# Fitting a Helical Minibinder to an Acetyltransferase Surface

How does a binder grip a surface where greasy patches lie among charged side chains? This site on a GNAT family N-acetyltransferase from Nocardioides mixes prolines, valines and leucines with acidic residues. Covering the nonpolar groups is generally favorable, but stripping water from a charge is costly unless a polar partner replaces it.

All structures and binding effects here come from computation, and none is an experimental finding.

Target sequence: MSGARRGVRRSSATMGVMHDFHVVDPSSPPARWAMEQYFSEIGQAFGFEAGSALDDAVQAYAPPRGLFVLAGPDDEPVACGAVQFLDRDRGEIKRMWVAPWARGRGLAAALLAYLEGLIRESGRGQSLLDTNSSLTVAVSLYESRGYHRVEDYNGNADADVWFAKDLD

Starting binder: DDDDDDDDDDDDERRRRIRKEIEEALKNMSVFMKAHLKYIKELAKDGPEEEVKEAMEMFEVVSRIQLRQIKRLIKKL

Here is the predicted structure of the unmutated complex.
């Protein structure tokens, strides 16, 4: 006896549309808003000030130094992330944020894969990131997606764990 | 034979959203191209040759990524 009257499964193409990531101007209002959300959450957790750090971060994620990414329509962003190109071999993933109302849907994993794709597309073979070990959900995500712990590569005083992944 | 009238309205709204996304993607691409070319011009004045070369390579990569995004959106129409 089946009770699944409205159990409509979505196709993979429909799931792809729900996770549309796109590169945007990091100085644009929707990008700045998303990065403000990121700094607000991290700043409350770790005591960062978002002021001048926000302006400096926006410059770091403009071509050719980096790329900035949003998910969702620009008037309703639900996630952001960035890549900074460290050298010819390495890209660093930074500023990953998923809106609280969009969490629990695999969006963070999809964003991570998209950002890795940008690094790969740029001809770089290694993806790097740092975080704080107290962010246990983020750490679990990175480890489950093939990242391994490495030594401090960037001197970021706000991080206590560093990760790397070799890209195919 | 004509029981899809509500579907036509939903399909029109879907297409309108996609056209808006294409317009935004084109605007972003134009902004990136202008900023990127301005950066390359400044480097070309007296910047290191290696940095000019890297900036040109990245211009090609970013353009390819943005064109792929736009092409994917057009296919959804």
């Amino acid at each position: 006896m089946s009770g699944a009257r409205r159990g409509v499964r979505r196709s993979s193409a429909t799931m792809g549309v729900m996770h549309d990531f796109h590169v945007v101007d990091p100085s644009s209002p929707p990008a700045r808003w998303a990065m403000e959300q990121y700094f607000s959450e991290i700043g409350q957790a770790f005591g960062f000030e978002a002021g001048s750090a926000l302006d400096d971060a926006v410059q770091a994620y403009a071509p050719p130094r980096g790329l900035f990414v949003l998910a969702g329509p620009d008037d309703e962003p639900v996630a952001c992330g960035a890549v900074q190109f460290l050298d010819r071999d390495r890209g660093e993933i930074k500023r990953m944020w998923v809106a609280p109302w969009a969490r629990g849907r695999g969006l963070a994993a999809a964003l991570l894969a998209y950002l890795e794709g940008l690094i790969r597309e740029s001809g770089r073979g290694q993806s790097l990131l740092d975080t704080n070990s107290s962010l246990t959900v983020a750490v679990s995500l990175y480890e489950s997606r093939g990242y391994h712990r490495v030594e401090d590569y960037n001197g970021n005083a706000d991080a206590d764990v560093w990760f790397a992944k070799d890209l195919d | 034979d004509d029981d899809d009238d509500d579907d036509d309205d939903d399909d029109d709204e879907r297409r309108r959203r996609i056209r808006k996304e294409i317009e935004e993607a084109l605007k972003n691409m134009s902004v990136f191209m202008k900023a990127h070319l301005k950066y390359i011009k400044e480097l070309a004045k007296d910047g290191p040759e290696e940095e000019v070369k890297e900036a040109m390579e990245m211009f090609e990569v970013v353009s390819r990524i943005q064109l792929r995004q736009i092409k994917r959106l057009i296919k959804k129409l």

The 77-residue binder engages the site with two helices. Each design mutates the template, meaning the best binder so far. Target residues are always identified as such, and all others belong to the binder.

## 1. Lys20 to Leu, Ala55 to Asn

Lys20, in the first helix, forms a salt bridge with target Asp75. Ala55, in the second, grazes target Pro64. Would these mutations be a gain or a loss for binding?

Prediction: Neither one.

The bridge disappears, while Asn55 rests against target Pro64. The effects may be small or may cancel. The starting binder remains the template.

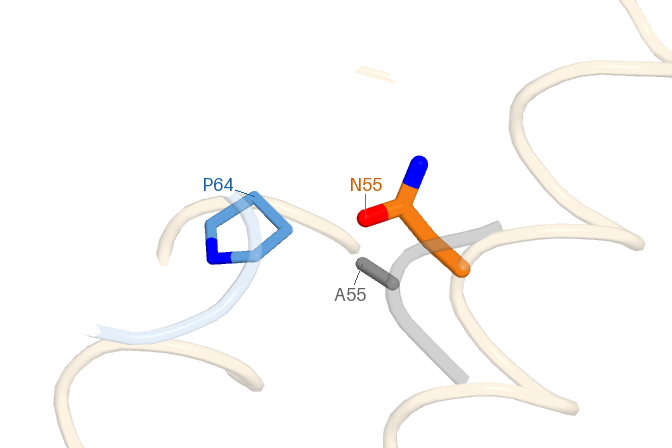
Ala55 to Asn beside target Pro64, with the old side chain gray, the new one orange and the target blue. Dashes in these pictures mark polar contacts in a single prediction; the text goes by what most predictions agree on, which may be fewer bonds.

## 2. Asp2 to Gly, Asn28 to His

Asp2, in the opening loop, has no lasting target contact. Asn28, in the first helix, leans on target Val24. Is this variant better, worse or the same as the template?

Prediction: Better.

His28 keeps that contact and adds hydrogen bonds to target Asp74 and the backbone of target Asp25. These probably explain the gain, since Gly2 stays unengaged, though neither mutation is tested alone. Both enter the template.

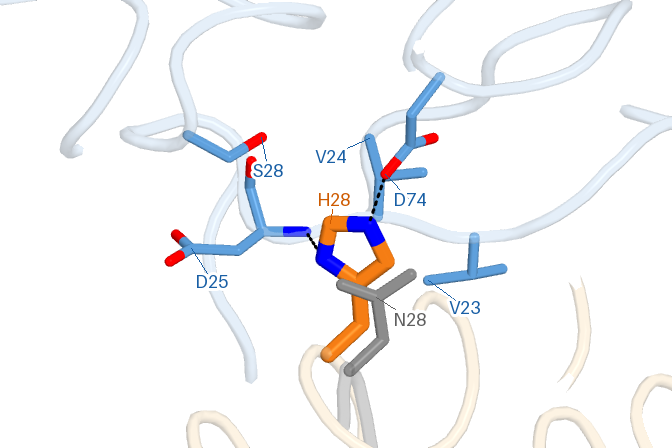
Asn28 to His among target Val24, Asp25 and Asp74.

## 3. His36 to Thr, Lys75 to Ala

His36, in the first helix, lies against target Pro63 and Pro64. Lys75, late in the second, has no steady partner. Does the binder become less sticky?

Prediction: Yes, less sticky.

Thr36 only brushes target Pro63. The binder shifts, and despite new contacts elsewhere, Phe32 leaves target Val23, Val24 and Asp25. Threonine may be too short to replace a ring lying against prolines.

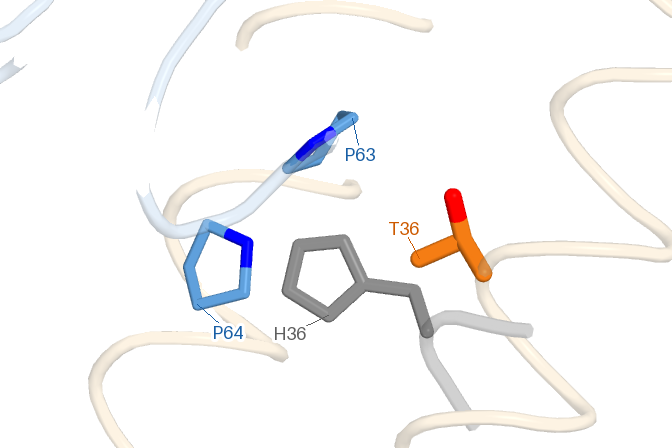
His36 to Thr near target Pro63 and Pro64.

## 4. Val31 to Ala, Ala35 to Gly

In the first helix, Val31 touches target Asp25, while Ala35 makes no persistent contact. Does trimming both help or harm binding?

Prediction: Neither, really.

Neither new residue holds the target. The binder repositions, and Phe32 loses the same contacts as in design 3, but Lys27 gains a possibly compensating salt bridge with target Asp74. The template stands.

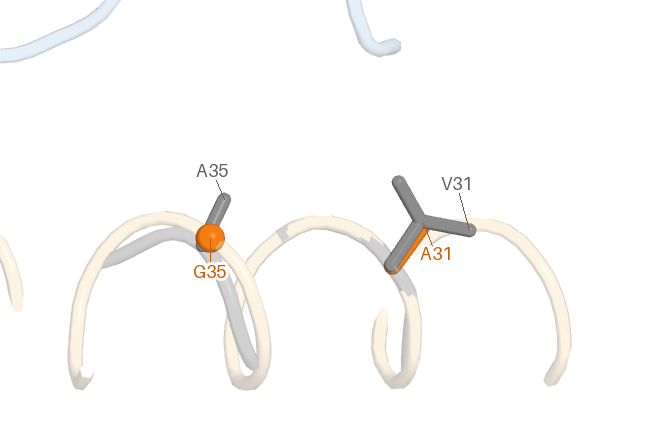
Val31 to Ala and Ala35 to Gly, with the old binder overlaid on the new pose and no target residue near enough to draw.

## 5. Asp1 to Ser, His36 to Thr

Asp1 has no regular partner, whereas His36 covers target Pro63 and Pro64. Do these mutations damage the interface?

Prediction: Yes, binding likely suffers.

Thr36 loses hold of the prolines, and Glu54 loses its bridge to target Arg88. Threonine has now hurt alongside different companion mutations, which points to position 36 as the cause.

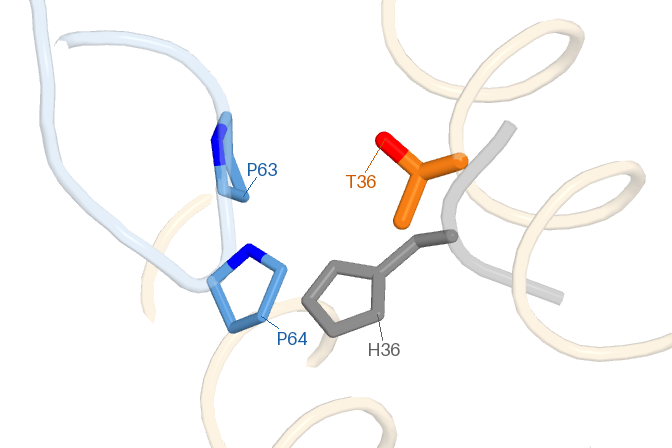
His36 to Thr, with target Pro63 and Pro64.

## 6. Asp1 to Ser, Phe32 to Met

Asp1 is unengaged, while Phe32, in the first helix, spreads across target Val23 through Pro26 and target Pro63. Does binding get worse or better?

Prediction: Far better, most likely.

Met32 retains all these partners except target Pro26, and Glu54 gains a bridge to target Arg124. Flexible methionine may fit this uneven patch more comfortably than a rigid ring. Ser1 makes no steady contact, although a contribution cannot be excluded. Both mutations join the template.

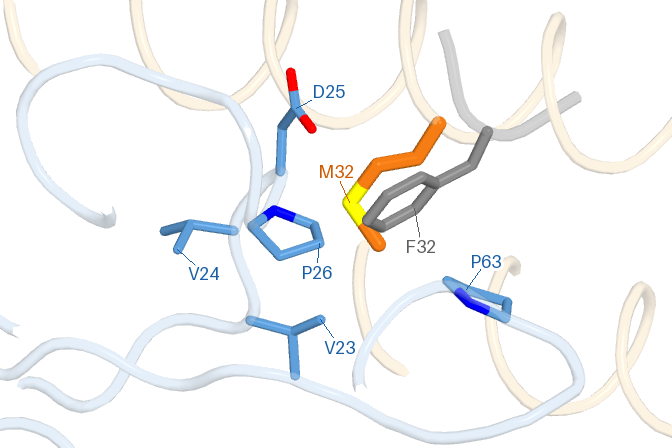
Phe32 to Met against target Val23, Val24, Asp25, Pro26 and Pro63.

## 7. Glu24 to Asn, Ala55 to Gly

Glu24, in the first helix, touches target Asp74 and hydrogen-bonds to its backbone, despite their like charges. Ala55 now rests on target Pro64. Would these mutations be a gain or a loss?

Prediction: Neither one.

Asn24 still meets target Asp74, but Gly55 lets go and Lys20 loses its bridge. Relief from repulsion may offset the lost contacts. Neither mutation is kept.

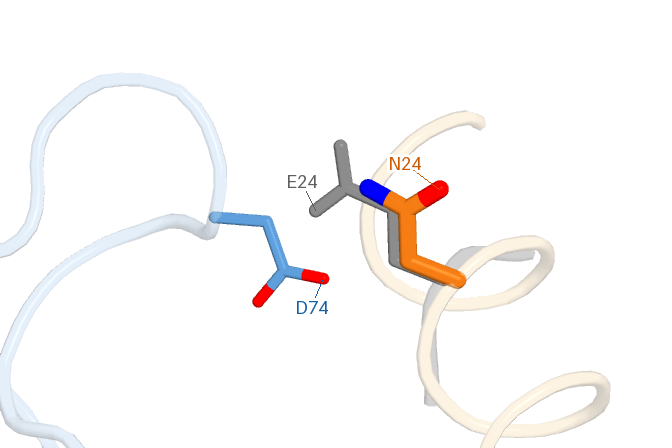
Glu24 to Asn beside target Asp74.

## 8. Gln66 to Ser, Arg72 to Lys

In the second helix, Gln66 contacts target Val23, and Arg72 has no stable partner. Is this variant better, worse or the same for binding?

Prediction: About the same.

Ser66 falls out of contact, and Lys72 merely skims target Asp20. Meanwhile, Val61 reaches target Ser122 and Gln69 hydrogen-bonds to target Tyr114, perhaps making up the difference. The template is unchanged.

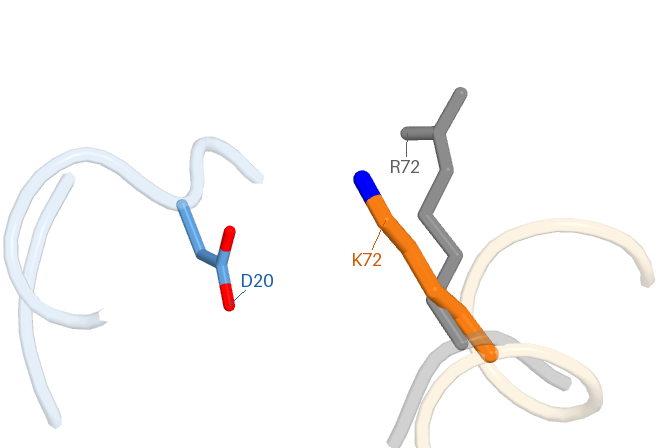
Arg72 to Lys near target Asp20.

## 9. Glu24 to Asn, Lys76 to Arg

Glu24 sits against target Asp74, and Lys76, at the end of the second helix, pairs with target Asp20. Does the binder become less sticky?

Prediction: No, about equally sticky.

Arg76 preserves the positive charge and the salt bridge. Asn24 stays in contact, shedding both the repulsion and the backbone hydrogen bond, plausibly an even trade. The template stays.

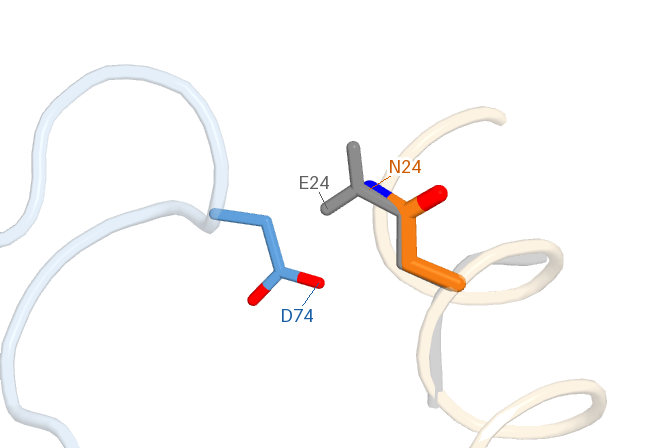
Glu24 to Asn, with target Asp74.

## 10. Glu21 to Met, His28 to Trp

Glu21, in the first helix, just reaches target Pro73. His28 touches target Val24 and hydrogen-bonds to target Asp25 and Asp74. Do these mutations help or harm binding?

Prediction: They harm it greatly.

Trp28 spreads over target Val23 through Pro26 and target Pro63, but without histidine's hydrogen bonds. The binder shifts, bringing Met21 onto target His22 and Arg17 into contact, while Lys20 and Glu24 lose their acidic partners. The bulky indole may force a poorer fit, though Met21 could share the blame.

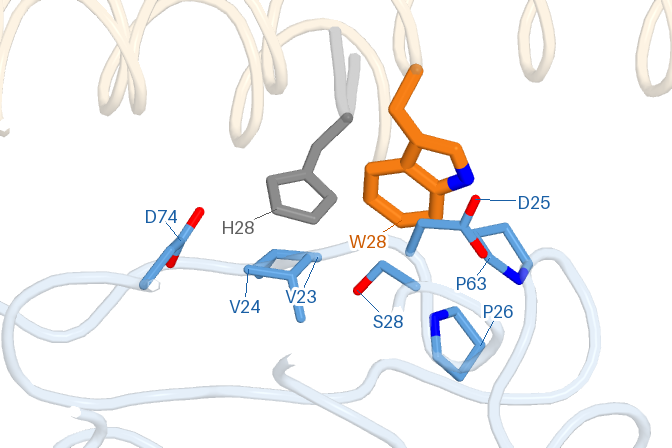
His28 to Trp among target Val23, Val24, Asp25, Pro26, Pro63 and Asp74.

## 11. Tyr39 to Ile, Met58 to Leu

Tyr39, in the first helix, meets target Pro64. Met58, in the second, spans target Pro64, Phe85 and Ser122. Does replacing them damage the interface?

Prediction: No, binding likely holds.

Ile39 and Leu58 preserve the nonpolar contacts, and Val61 takes over target Ser122. These greasy substitutes seem adequate, but neither is adopted.

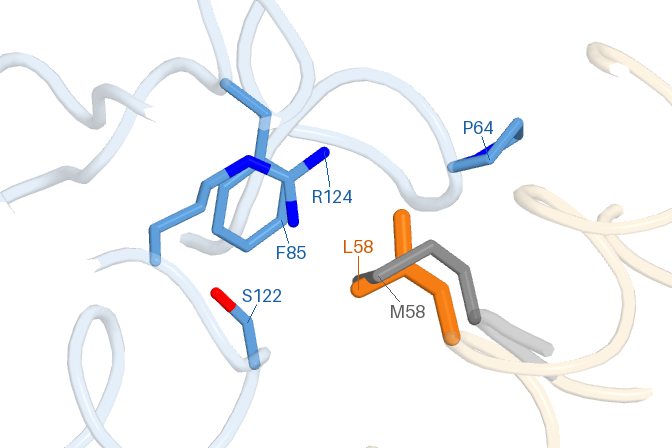
Met58 to Leu near target Pro64, Phe85, Ser122 and Arg124.

## 12. His36 to Ile, Met58 to Val

His36 covers target Pro63 and Pro64, while Met58 reaches target Pro64, Phe85 and Ser122. Does binding get worse or better with these branched replacements?

Prediction: Worse, most likely.

Ile36 holds only target Pro63, Val58 misses target Ser122, and Val62 loses target Leu67. Hydrophobicity alone appears insufficient without the shape to match, although either mutation could be responsible.

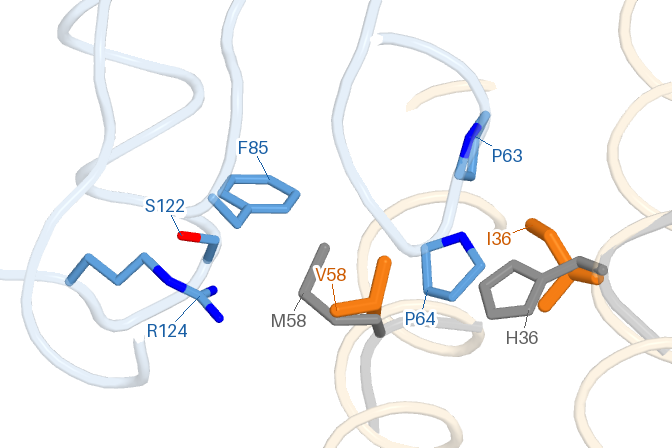
Met58 to Val and His36 to Ile around target Pro63, Pro64, Phe85 and Ser122.

## 13. Ala55 to Leu, Arg68 to Ile

Ala55 nestles against target Pro64, and Arg68, further along the second helix, bridges to target Glu121. Would these mutations be a gain or a loss?

Prediction: A large loss.

Ile68 cannot form the bridge, and Ile65 also leaves target Glu121. Leu55 touches target Pro64, but His36 no longer does, and Glu54 parts from target Arg124. Crowding by leucine, the missing charge, or both may be at fault.

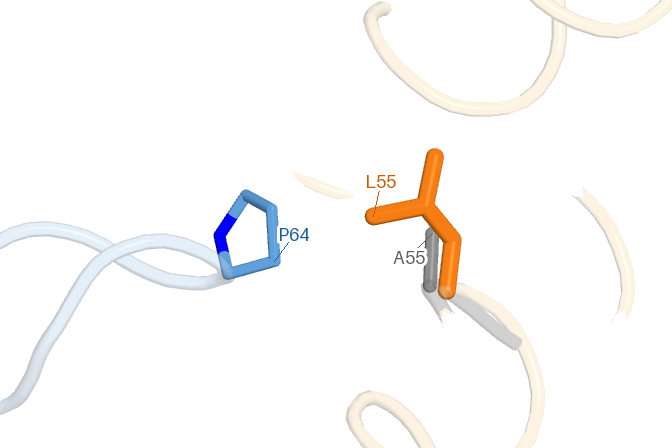
Ala55 to Leu beside target Pro64.

## 14. His36 to Val, Met58 to Leu

His36 lies on the target's proline pair, and Met58 on target Pro64, Phe85 and Ser122. Is this variant better, worse or the same as the template?

Prediction: Worse.

Val36 loses target Pro64 and Leu58 loses target Ser122, while Glu54 and Val62 also give up contacts. Because Leu58 is tolerated in design 11, valine is the likelier cause. Like threonine and isoleucine, it branches near the backbone, which can disfavor a helix, and it offers prolines no flat face.

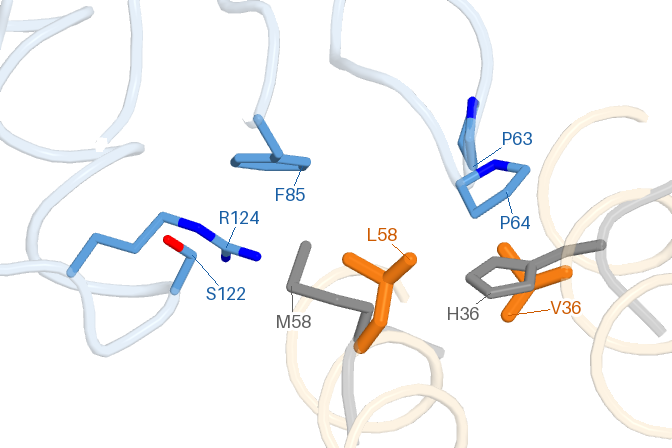
Met58 to Leu and His36 to Val around target Pro63, Pro64, Phe85 and Ser122.

## 15. Arg14 to Phe, Arg64 to Gln

Arg14, early in the first helix, has no lasting contact. Arg64, in the second, pairs with target Glu121. Does the binder become less sticky?

Prediction: No, about equally sticky.

Neither new residue engages the target. The lost bridge may be dispensable because Arg68 still pairs with the same glutamate. The template is retained.

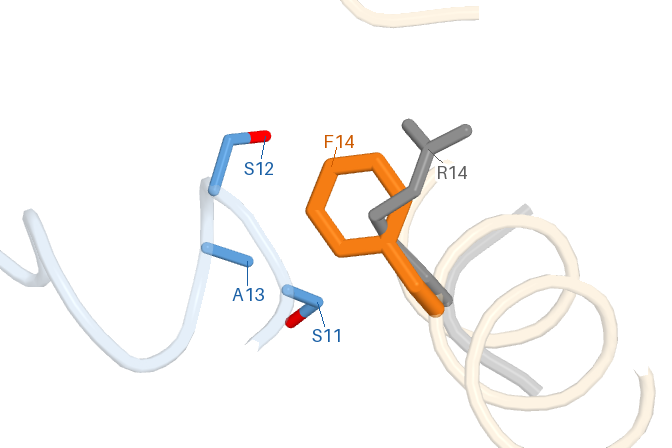
Arg14 to Phe, with target Ser11, Ser12 and Ala13.

## 16. Glu24 to Lys, Gln66 to Lys

Glu24 lies against the like-charged target Asp74, and Gln66 against target Val23. Do lysines here help or harm binding?

Prediction: They harm it severely.

Lys24 bridges to target Asp74, and Lys66 touches target Val23 and hydrogen-bonds to its backbone. However, His28 loses its hydrogen bonds and Lys20 its bridge. Lys24 may compete with His28 for the aspartate, though the effect of Lys66 cannot be separated.

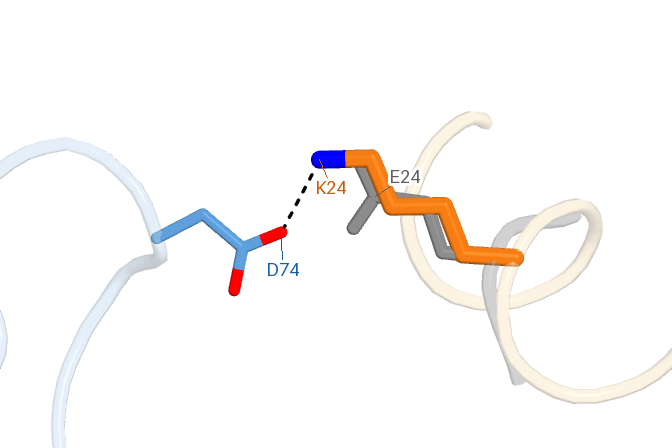
Glu24 to Lys beside target Asp74, with the old binder overlaid on the new pose.

## What this target wants

Design 6 is the best overall, carrying Asp1 to Ser, Asp2 to Gly, Asn28 to His and Phe32 to Met. It is predicted to bind far better than the starting binder, and its interface is modelled with confidence.

Final binder: SGDDDDDDDDDDERRRRIRKEIEEALKHMSVMMKAHLKYIKELAKDGPEEEVKEAMEMFEVVSRIQLRQIKRLIKKL

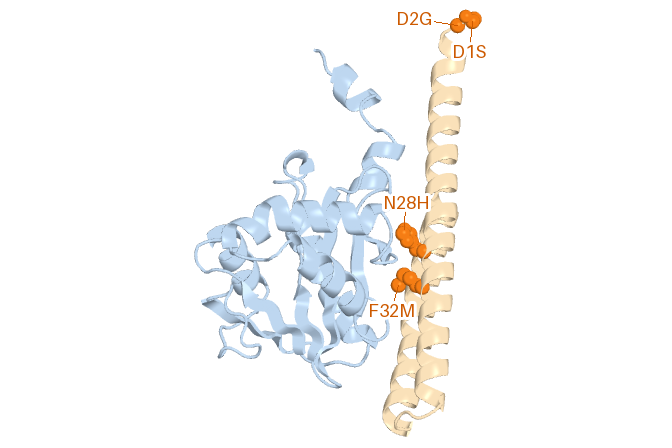
The final complex, with the target pale blue, the binder pale orange and side chains that differ from the start as orange spheres.

Although mutations come in pairs, which limits certainty about single residues, the predictions favor three features in the first helix. These are histidine at 28 to hydrogen-bond with target Asp74 and the backbone of target Asp25, flexible methionine at 32 over target Val23, Val24 and Pro63, and a histidine ring at 36 across target Pro63 and Pro64.

In the second helix, they favor a small residue at 55, methionine or leucine at 58 against target Pro64 and Phe85, and a positive charge at 68 facing target Glu121. Val62 and Ile65 supply further nonpolar contacts but are never varied.

The predictions argue against threonine, valine or isoleucine at 36 and suggest avoiding tryptophan at 28, leucine at 55 with isoleucine at 68, and paired lysines at 24 and 66. On this surface, an attractive new contact can cost more than it brings if it displaces the hydrogen bonds next door.